A nanobody against a DUF4440 domain-containing protein from Xanthomonadales

A surface that mixes methionines and aromatic rings with charged side chains poses a double problem: a binder must cover the nonpolar groups while leaving the polar ones either a partner or access to water. This site on a DUF4440 domain-containing protein from Xanthomonadales is such a surface, spread over a helix, strands and loops.

Target sequence: MSLIILERITVMNLSKQQGEIERLENEFWKSIMDGAPEVATAMLTEPAVMVSGHGANKFDHAAYTRMAKDGRYKLTAYEISGMDVVFPRDDVAVASYHVNQKFEQNGKPIEMEVYDTSTWVKLDDRWRCVMHTESAAAPGH

Starting nanobody: QVQLVESGGGLVQAGGSLRLSCAASGFKYGPLYAAWYRQAPGKEREWVAAIIVFGSIIKYADSVKGRFTISRDNAKNTVYLQMNSLKPEDTAVYYCYVPSDEDYWGQGTQVTVSA

Folding the sequences together gives this model.
């Protein structure tokens, strides 16, 4: 087997899997904007992990759903940029990206920029997110 | 059993400060979301502030922005509300709220701001 052929197959597989992770990340974010937490929980392990400047928490799907239905977090727009995906194993993906997001609070739009990561594992031929981290962008970013 | 226990309320002069604490115990996992609500005599309970782990979000009611700060200490499983520049209109019972497998509320702590 030519090394060139093996390298081409490897590059094609990584590109396909990166595209799949990018699609899943966008689908997760869209589910937040759409108020459809069942779409998000279908992509999450149980438990999953969330880490931000406000804490590190394991959670189950019921807690995620109840938080989402409370309504204090109303995402009205988002733009993902600068996404990169690393595959330490064929069944593990780590995505990192920037998000510019808009919220509604008391009828007013608020903008916030964050840098996020997600850790995905492939279980039974499906990608599931195990951990999401989020950091607030520095001012003026 | 899940418990939310508020503390730190009391009587304070206008312009003063208080720090409320909400100690959480019995949760299988730490909460993704915590909020403070308040209820003045004869009024409906109103939302004051929230801290949301997902989205790195802290939100305040317009009436308290710039005066109140919500925070959490994960090591102590405690949520705080630092209340500065207190006004008589801030007089209320303050409740901690955590949605998890169910909606959990504390018993409340009284804050009284005298003129």

All structures and outcomes here come from computation, and none from measurement. Numbering is sequential along each chain and follows no antibody scheme. Every mutation is in the binder, and each mutant is made from and compared with the best design so far, called the reference.

1. The change to isoleucine in place of Tyr29 and glutamine in place of Val53 is predicted to hurt binding badly. In the reference, Tyr29 of CDR1 lies against target Pro47, Lys58, Phe59 and Asp60, and the Val53 backbone in CDR2 hydrogen-bonds to target Ser52. The mutant has no reliable modelled position, perhaps because isoleucine cannot cover what the ring covers.

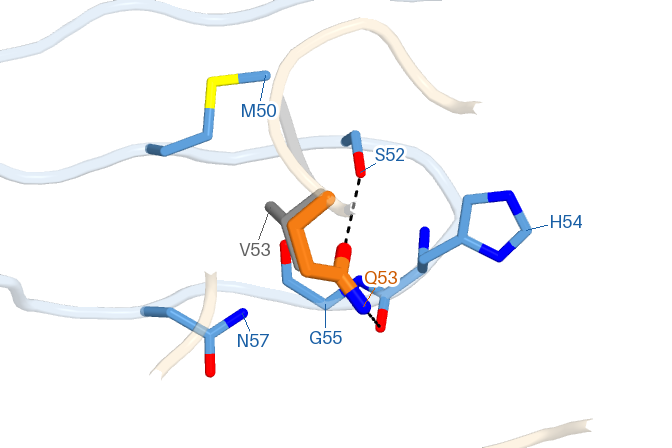
Glutamine in place of Val53, with the old side chain gray, the new one orange, and target residues including Met50, Ser52 and Asn57 blue. Only one of the repeated predictions is pictured each time, with dashes for its possible hydrogen bonds; a bond that most other predictions lack is treated as absent in the text.

2. Glycine in place of Tyr29, alanine in place of Ile58 and threonine in place of Pro99 are expected to weaken binding greatly. Glycine removes the ring altogether, while the other mutations alter residues resting on target His54 and Arg66, respectively. Lost packing is a plausible cause, but the complex is too uncertain to show it.

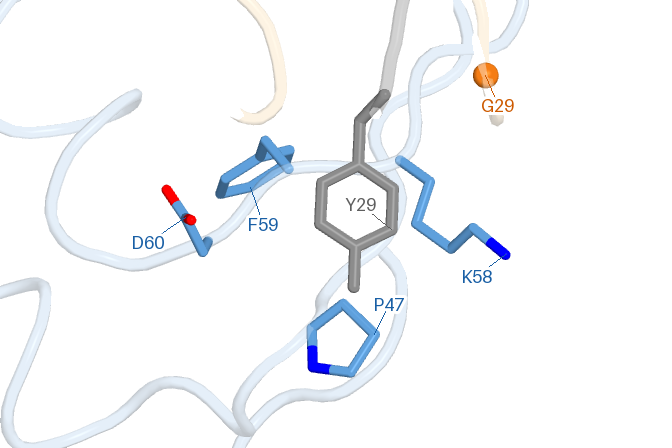
Glycine in place of Tyr29, near target Pro47, Lys58, Phe59 and Asp60.

3. With proline in place of Leu32, serine in place of Tyr33, tyrosine in place of Phe54 and isoleucine in place of Gly55, predicted binding is far looser than the reference's. The original leucine, tyrosine and phenylalanine all touch target Met67, so the mutations probably disturb a shared nonpolar cluster. No convincing complex emerges.

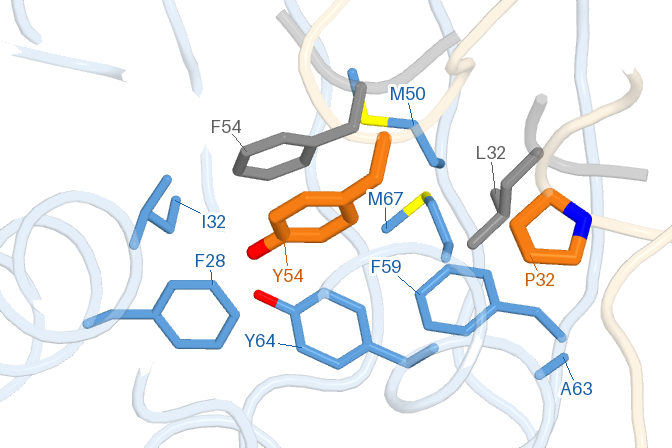
Tyrosine in place of Phe54 and proline in place of Leu32, near target Met50, Phe59 and Met67.

4. The change to leucine in place of Tyr29, phenylalanine in place of Tyr33, tyrosine in place of Phe54 and threonine in place of Ser56 severely hurts computed binding. The binder cannot be placed reliably. Phe33 lacks the hydroxyl that bonds to target Asp70, and Tyr54 may push one toward nonpolar target Ile32, Met50 and Met67.

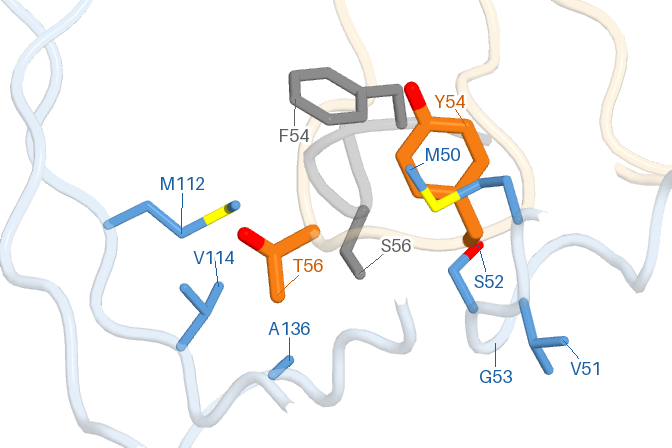
Tyrosine in place of Phe54 and threonine in place of Ser56, laid onto the reference pose near target Met50, Ser52 and Met112.

5. Serine in place of Gly30 and alanine in place of Ser100 are expected to improve binding greatly. Gly30 offers a backbone hydrogen bond to target Asn57; Ser30 rests against that residue and bonds to the target's Lys58 backbone through both its own backbone and its hydroxyl. Ala100 gives up a backbone bond to target Arg66. Better pairing with the target strand likely explains the gain, though neither mutation is tested alone. This mutant becomes the reference.

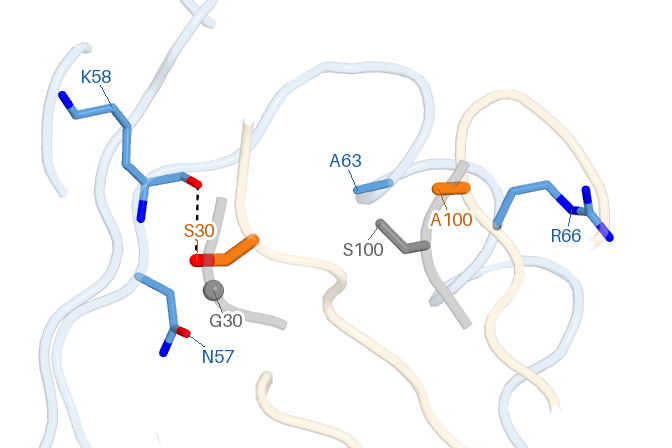
Serine in place of Gly30 and alanine in place of Ser100, near target Asn57, Lys58 and Arg66.

6. With threonine in place of Lys28, leucine in place of Ile57 and glutamate in place of Asp103, the binder is predicted to be looser than the reference. Position 28 has no steady contact either way, Leu57 still meets target Tyr73 and Phe103, and Glu103 keeps the salt bridge to target Arg66. These contacts do not explain the decline.

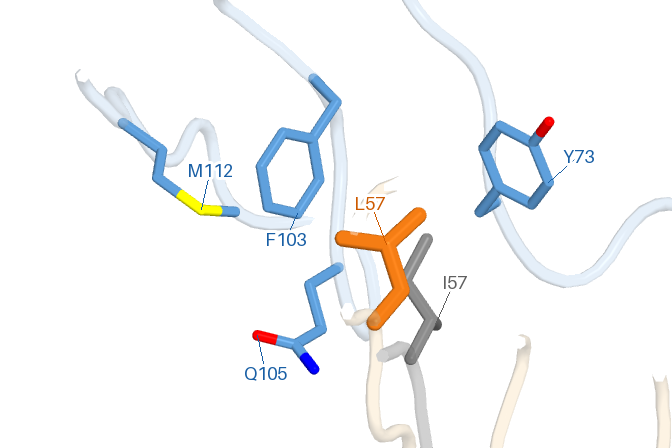
Leucine in place of Ile57, near target Tyr73 and Phe103.

7. The change to glutamate in place of Tyr29, histidine in place of Ser56, lysine in place of Ile58 and glycine in place of Pro99 is predicted to hurt binding severely. No trustworthy arrangement is found. Glutamate would put negative charge where the ring meets target Asp60, and glycine may loosen CDR3 where proline touches target Arg66 and Asp70.

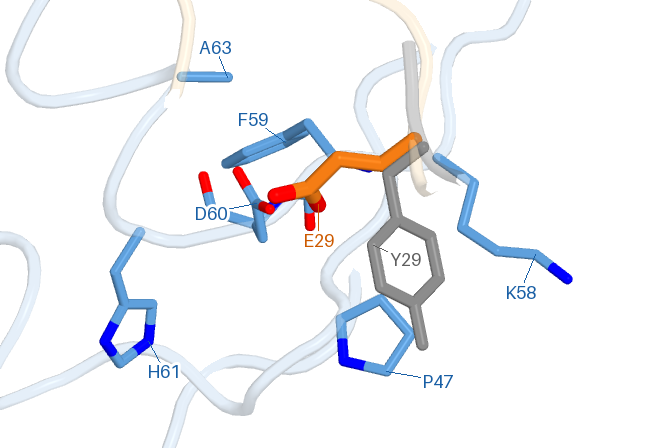
Glutamate in place of Tyr29, laid onto the reference pose near target Pro47, Lys58 and Asp60.

8. Phenylalanine in place of Tyr29, valine in place of Leu32, alanine in place of Ile58 and threonine in place of Asp101 are expected to weaken binding greatly. The complex becomes uncertain even with a ring kept at position 29. Leu32 reaches target Phe59, Ala63, Tyr64 and Met67, and the shorter valine may leave that patch underfilled.

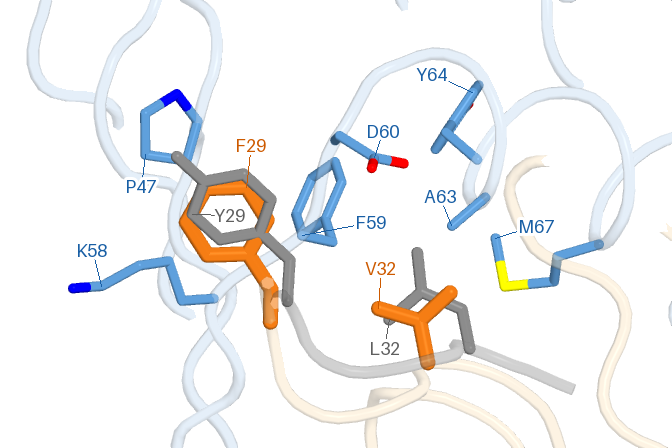
Phenylalanine in place of Tyr29 and valine in place of Leu32, near target Pro47, Phe59 and Met67.

9. With tyrosine in place of Pro31, lysine in place of Ile52 and glycine in place of both Lys59 and Asp103, modelled binding is far looser. Lys52 would bring charge to where isoleucine meets target Met67, Gly71 and Tyr73. The glycines remove side chains that engage target Arg72 and Arg66. Without a dependable structure, these costs remain inferences.

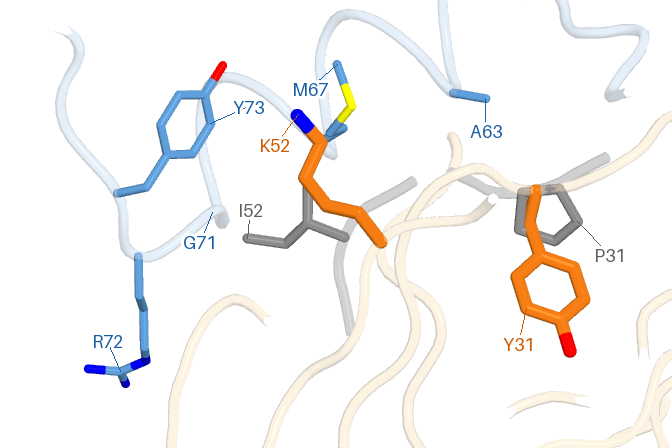
Lysine in place of Ile52 and tyrosine in place of Pro31, laid onto the reference pose near target Ala63, Met67 and Tyr73.

10. The change to glutamine in place of Ser30, asparagine in place of Tyr33, leucine in place of Ile57 and isoleucine in place of Pro99 badly hurts predicted binding. Asn33 and Ile99 both reach target Met67 and Asp70, and Leu57 trades target Tyr73 for Met112. Gln30, however, loses the hydrogen bonds to the target's Lys58 backbone, suggesting that a long side chain cannot nestle against this strand.

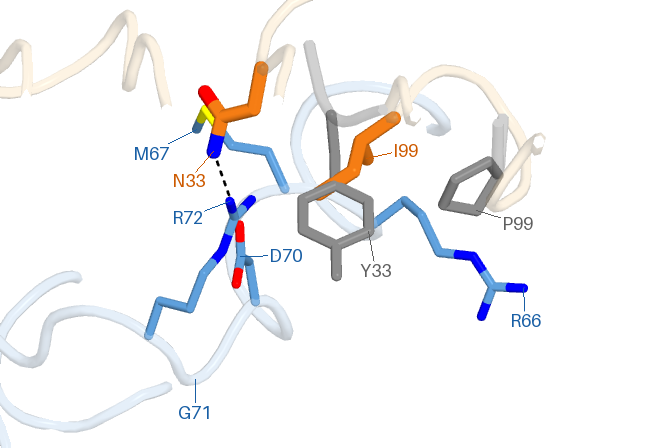
Asparagine in place of Tyr33 and isoleucine in place of Pro99, near target Arg66, Met67 and Asp70.

11. Tyrosine in place of Ile52, leucine in place of Ile57 and threonine in place of Pro99 are expected to improve binding. Tyr52 keeps isoleucine's contacts with target Met67 and Tyr73, extends to target Arg72 and hydrogen-bonds to target Asp70. A ring with a polar tip seems well suited to this mixed surface. Leu57 and Thr99 touch less than their predecessors, keeping target Phe103 and Arg66, respectively. All three pass together into the new reference.

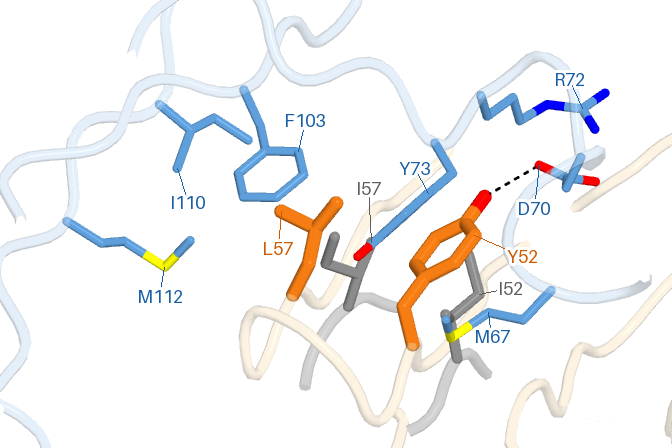
Tyrosine in place of Ile52 and leucine in place of Ile57, near target Asp70, Tyr73 and Phe103.

12. With valine in place of Tyr33, leucine in place of Ala34, histidine in place of Ser56 and serine in place of Asp101, the binder is predicted to be tighter. Val33 keeps target Met67 but leaves Asp70, and position 34 stays out of steady contact. His56 packs and hydrogen-bonds with target His54, which serine only grazes. Ser101 retains a backbone bond to target Arg66 and adds a hydrogen bond to target Asp60, which aspartate would tend to repel. These polar gains may explain the result, and the whole set joins the reference.

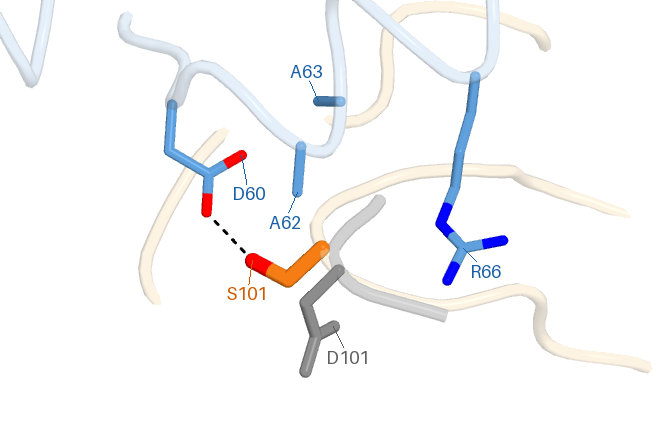
Serine in place of Asp101, near target Asp60 and Arg66.

13. The change to histidine in place of Tyr29, tyrosine in place of Ser30 and glutamine in place of Ala100 is predicted to hurt binding greatly. The binder's placement becomes unreliable. Ala100 is peripheral, but histidine offers less surface to target Pro47 and Phe59, and a bulky residue 30 probably disrupts pairing with target Lys58.

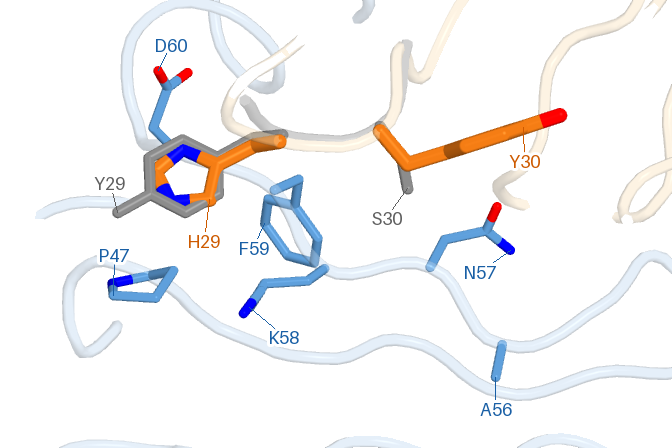
Histidine in place of Tyr29 and tyrosine in place of Ser30, near target Pro47, Asn57 and Lys58.

14. Aspartate in place of Pro31, leucine in place of Val33 and asparagine in place of Ser101 are expected to weaken binding sharply. Leu33 gains contact with target Asp70, but Asn101 loses the bond to target Asp60, and binder His56 parts from target His54. Position 31 only brushes target Asn57 either way, so any cost there may lie in loop shape.

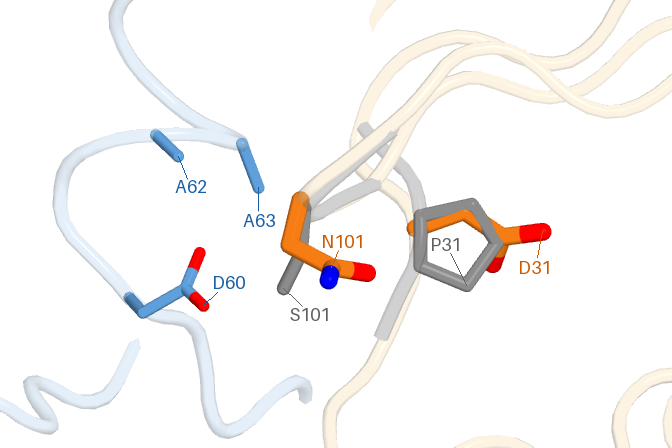
Asparagine in place of Ser101 and aspartate in place of Pro31, near target Asp60, Ala62 and Ala63.

15. With isoleucine in place of Leu32, tryptophan in place of Tyr52, methionine in place of Leu57 and phenylalanine in place of Ser101, computed binding is far looser. The hydroxyls that bond to target Asp70 and Asp60 both give way to bulkier groups, and the side chains facing target Phe59 and Phe103 change shape. No credible complex shows which matters most.

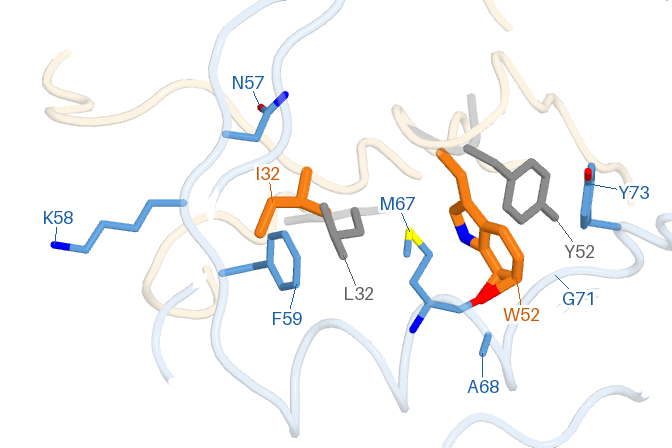
Tryptophan in place of Tyr52 and isoleucine in place of Leu32, near target Phe59, Met67 and Tyr73.

16. The change to tryptophan in place of Tyr52, arginine in place of Lys59, valine in place of Ala100 and asparagine in place of Asp103 severely hurts predicted binding. Trp52 preserves the packing but not the hydrogen bond to target Asp70, and neutral Asn103 forfeits the salt bridge to target Arg66. Arg59 exchanges a bond to the target's Glu104 backbone for one to Asn106, while Val100 stays peripheral. The polar losses are the likeliest explanation.

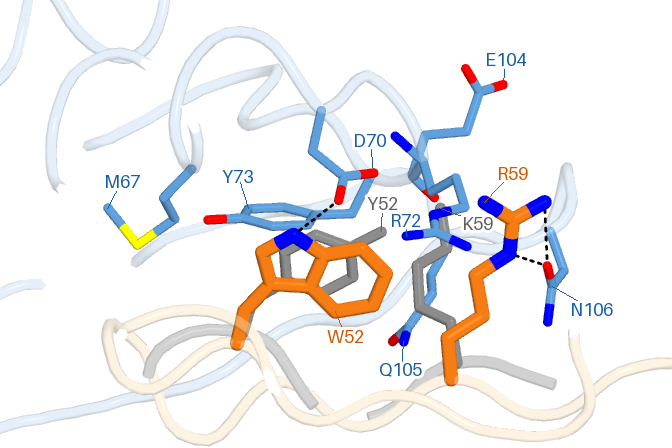
Tryptophan in place of Tyr52 and arginine in place of Lys59, near target Asp70, Arg72 and Asn106.

17. Tyrosine in place of Leu32 and leucine in place of Tyr52 are expected to weaken binding greatly. The exchange leaves no well-defined complex. Tyrosine may crowd the space by target Phe59 and Tyr64, and leucine's side chain cannot hydrogen-bond to target Asp70.

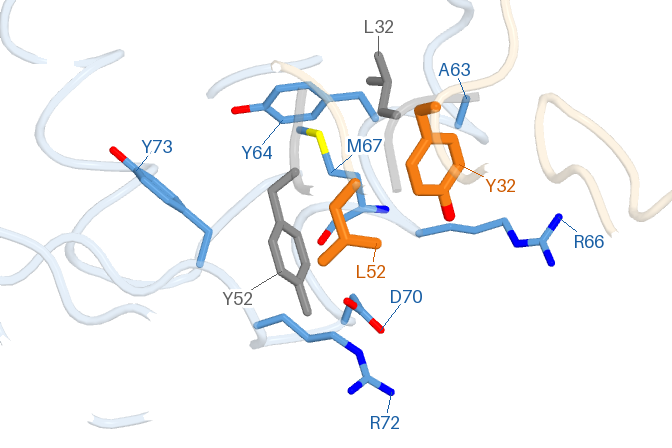
Tyrosine in place of Leu32 and leucine in place of Tyr52, near target Tyr64, Met67 and Asp70.

The best design is mutant 12, which has a confidently modelled interface and is predicted to bind far better than the start. It carries forward Ser30, Val33, Leu34, Tyr52, His56, Leu57, Thr99, Ala100 and Ser101.

Final sequence: QVQLVESGGGLVQAGGSLRLSCAASGFKYSPLVLAWYRQAPGKEREWVAAIYVFGHLIKYADSVKGRFTISRDNAKNTVYLQMNSLKPEDTAVYYCYVTASEDYWGQGTQVTVSA

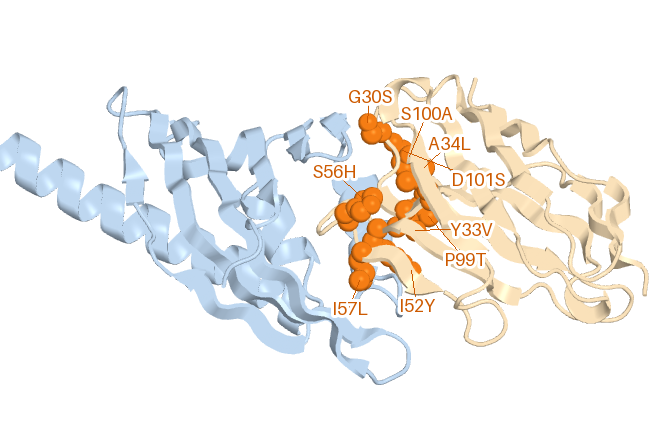
The final complex, with the target pale blue, the binder pale orange and side chains that differ from the start as orange spheres.

In the binder's CDR1, the predictions favor tyrosine at 29 against target Pro47 and Phe59, and a small hydroxyl-bearing residue at 30 to pair with the target's Lys58 backbone. They favor nonpolar cover for target Met67 from binder Leu32, Val33 and Phe54, and an aliphatic residue at binder position 57 against target Phe103.

Around this packing, they favor matched polar partners: binder Tyr52 for target Asp70, binder His56 for target His54, binder Lys59 for the target backbone at Arg72 and Glu104, binder Ser101 for target Asp60, and binder Asp103 for target Arg66.

They disfavor replacing binder Tyr29 or Leu32, even conservatively, enlarging binder Ser30 or Ser101, and removing the binder's hydroxyl at 52 or charge at 103. Because every mutant combines mutations, each of these preferences is inferred from the combinations and their contacts.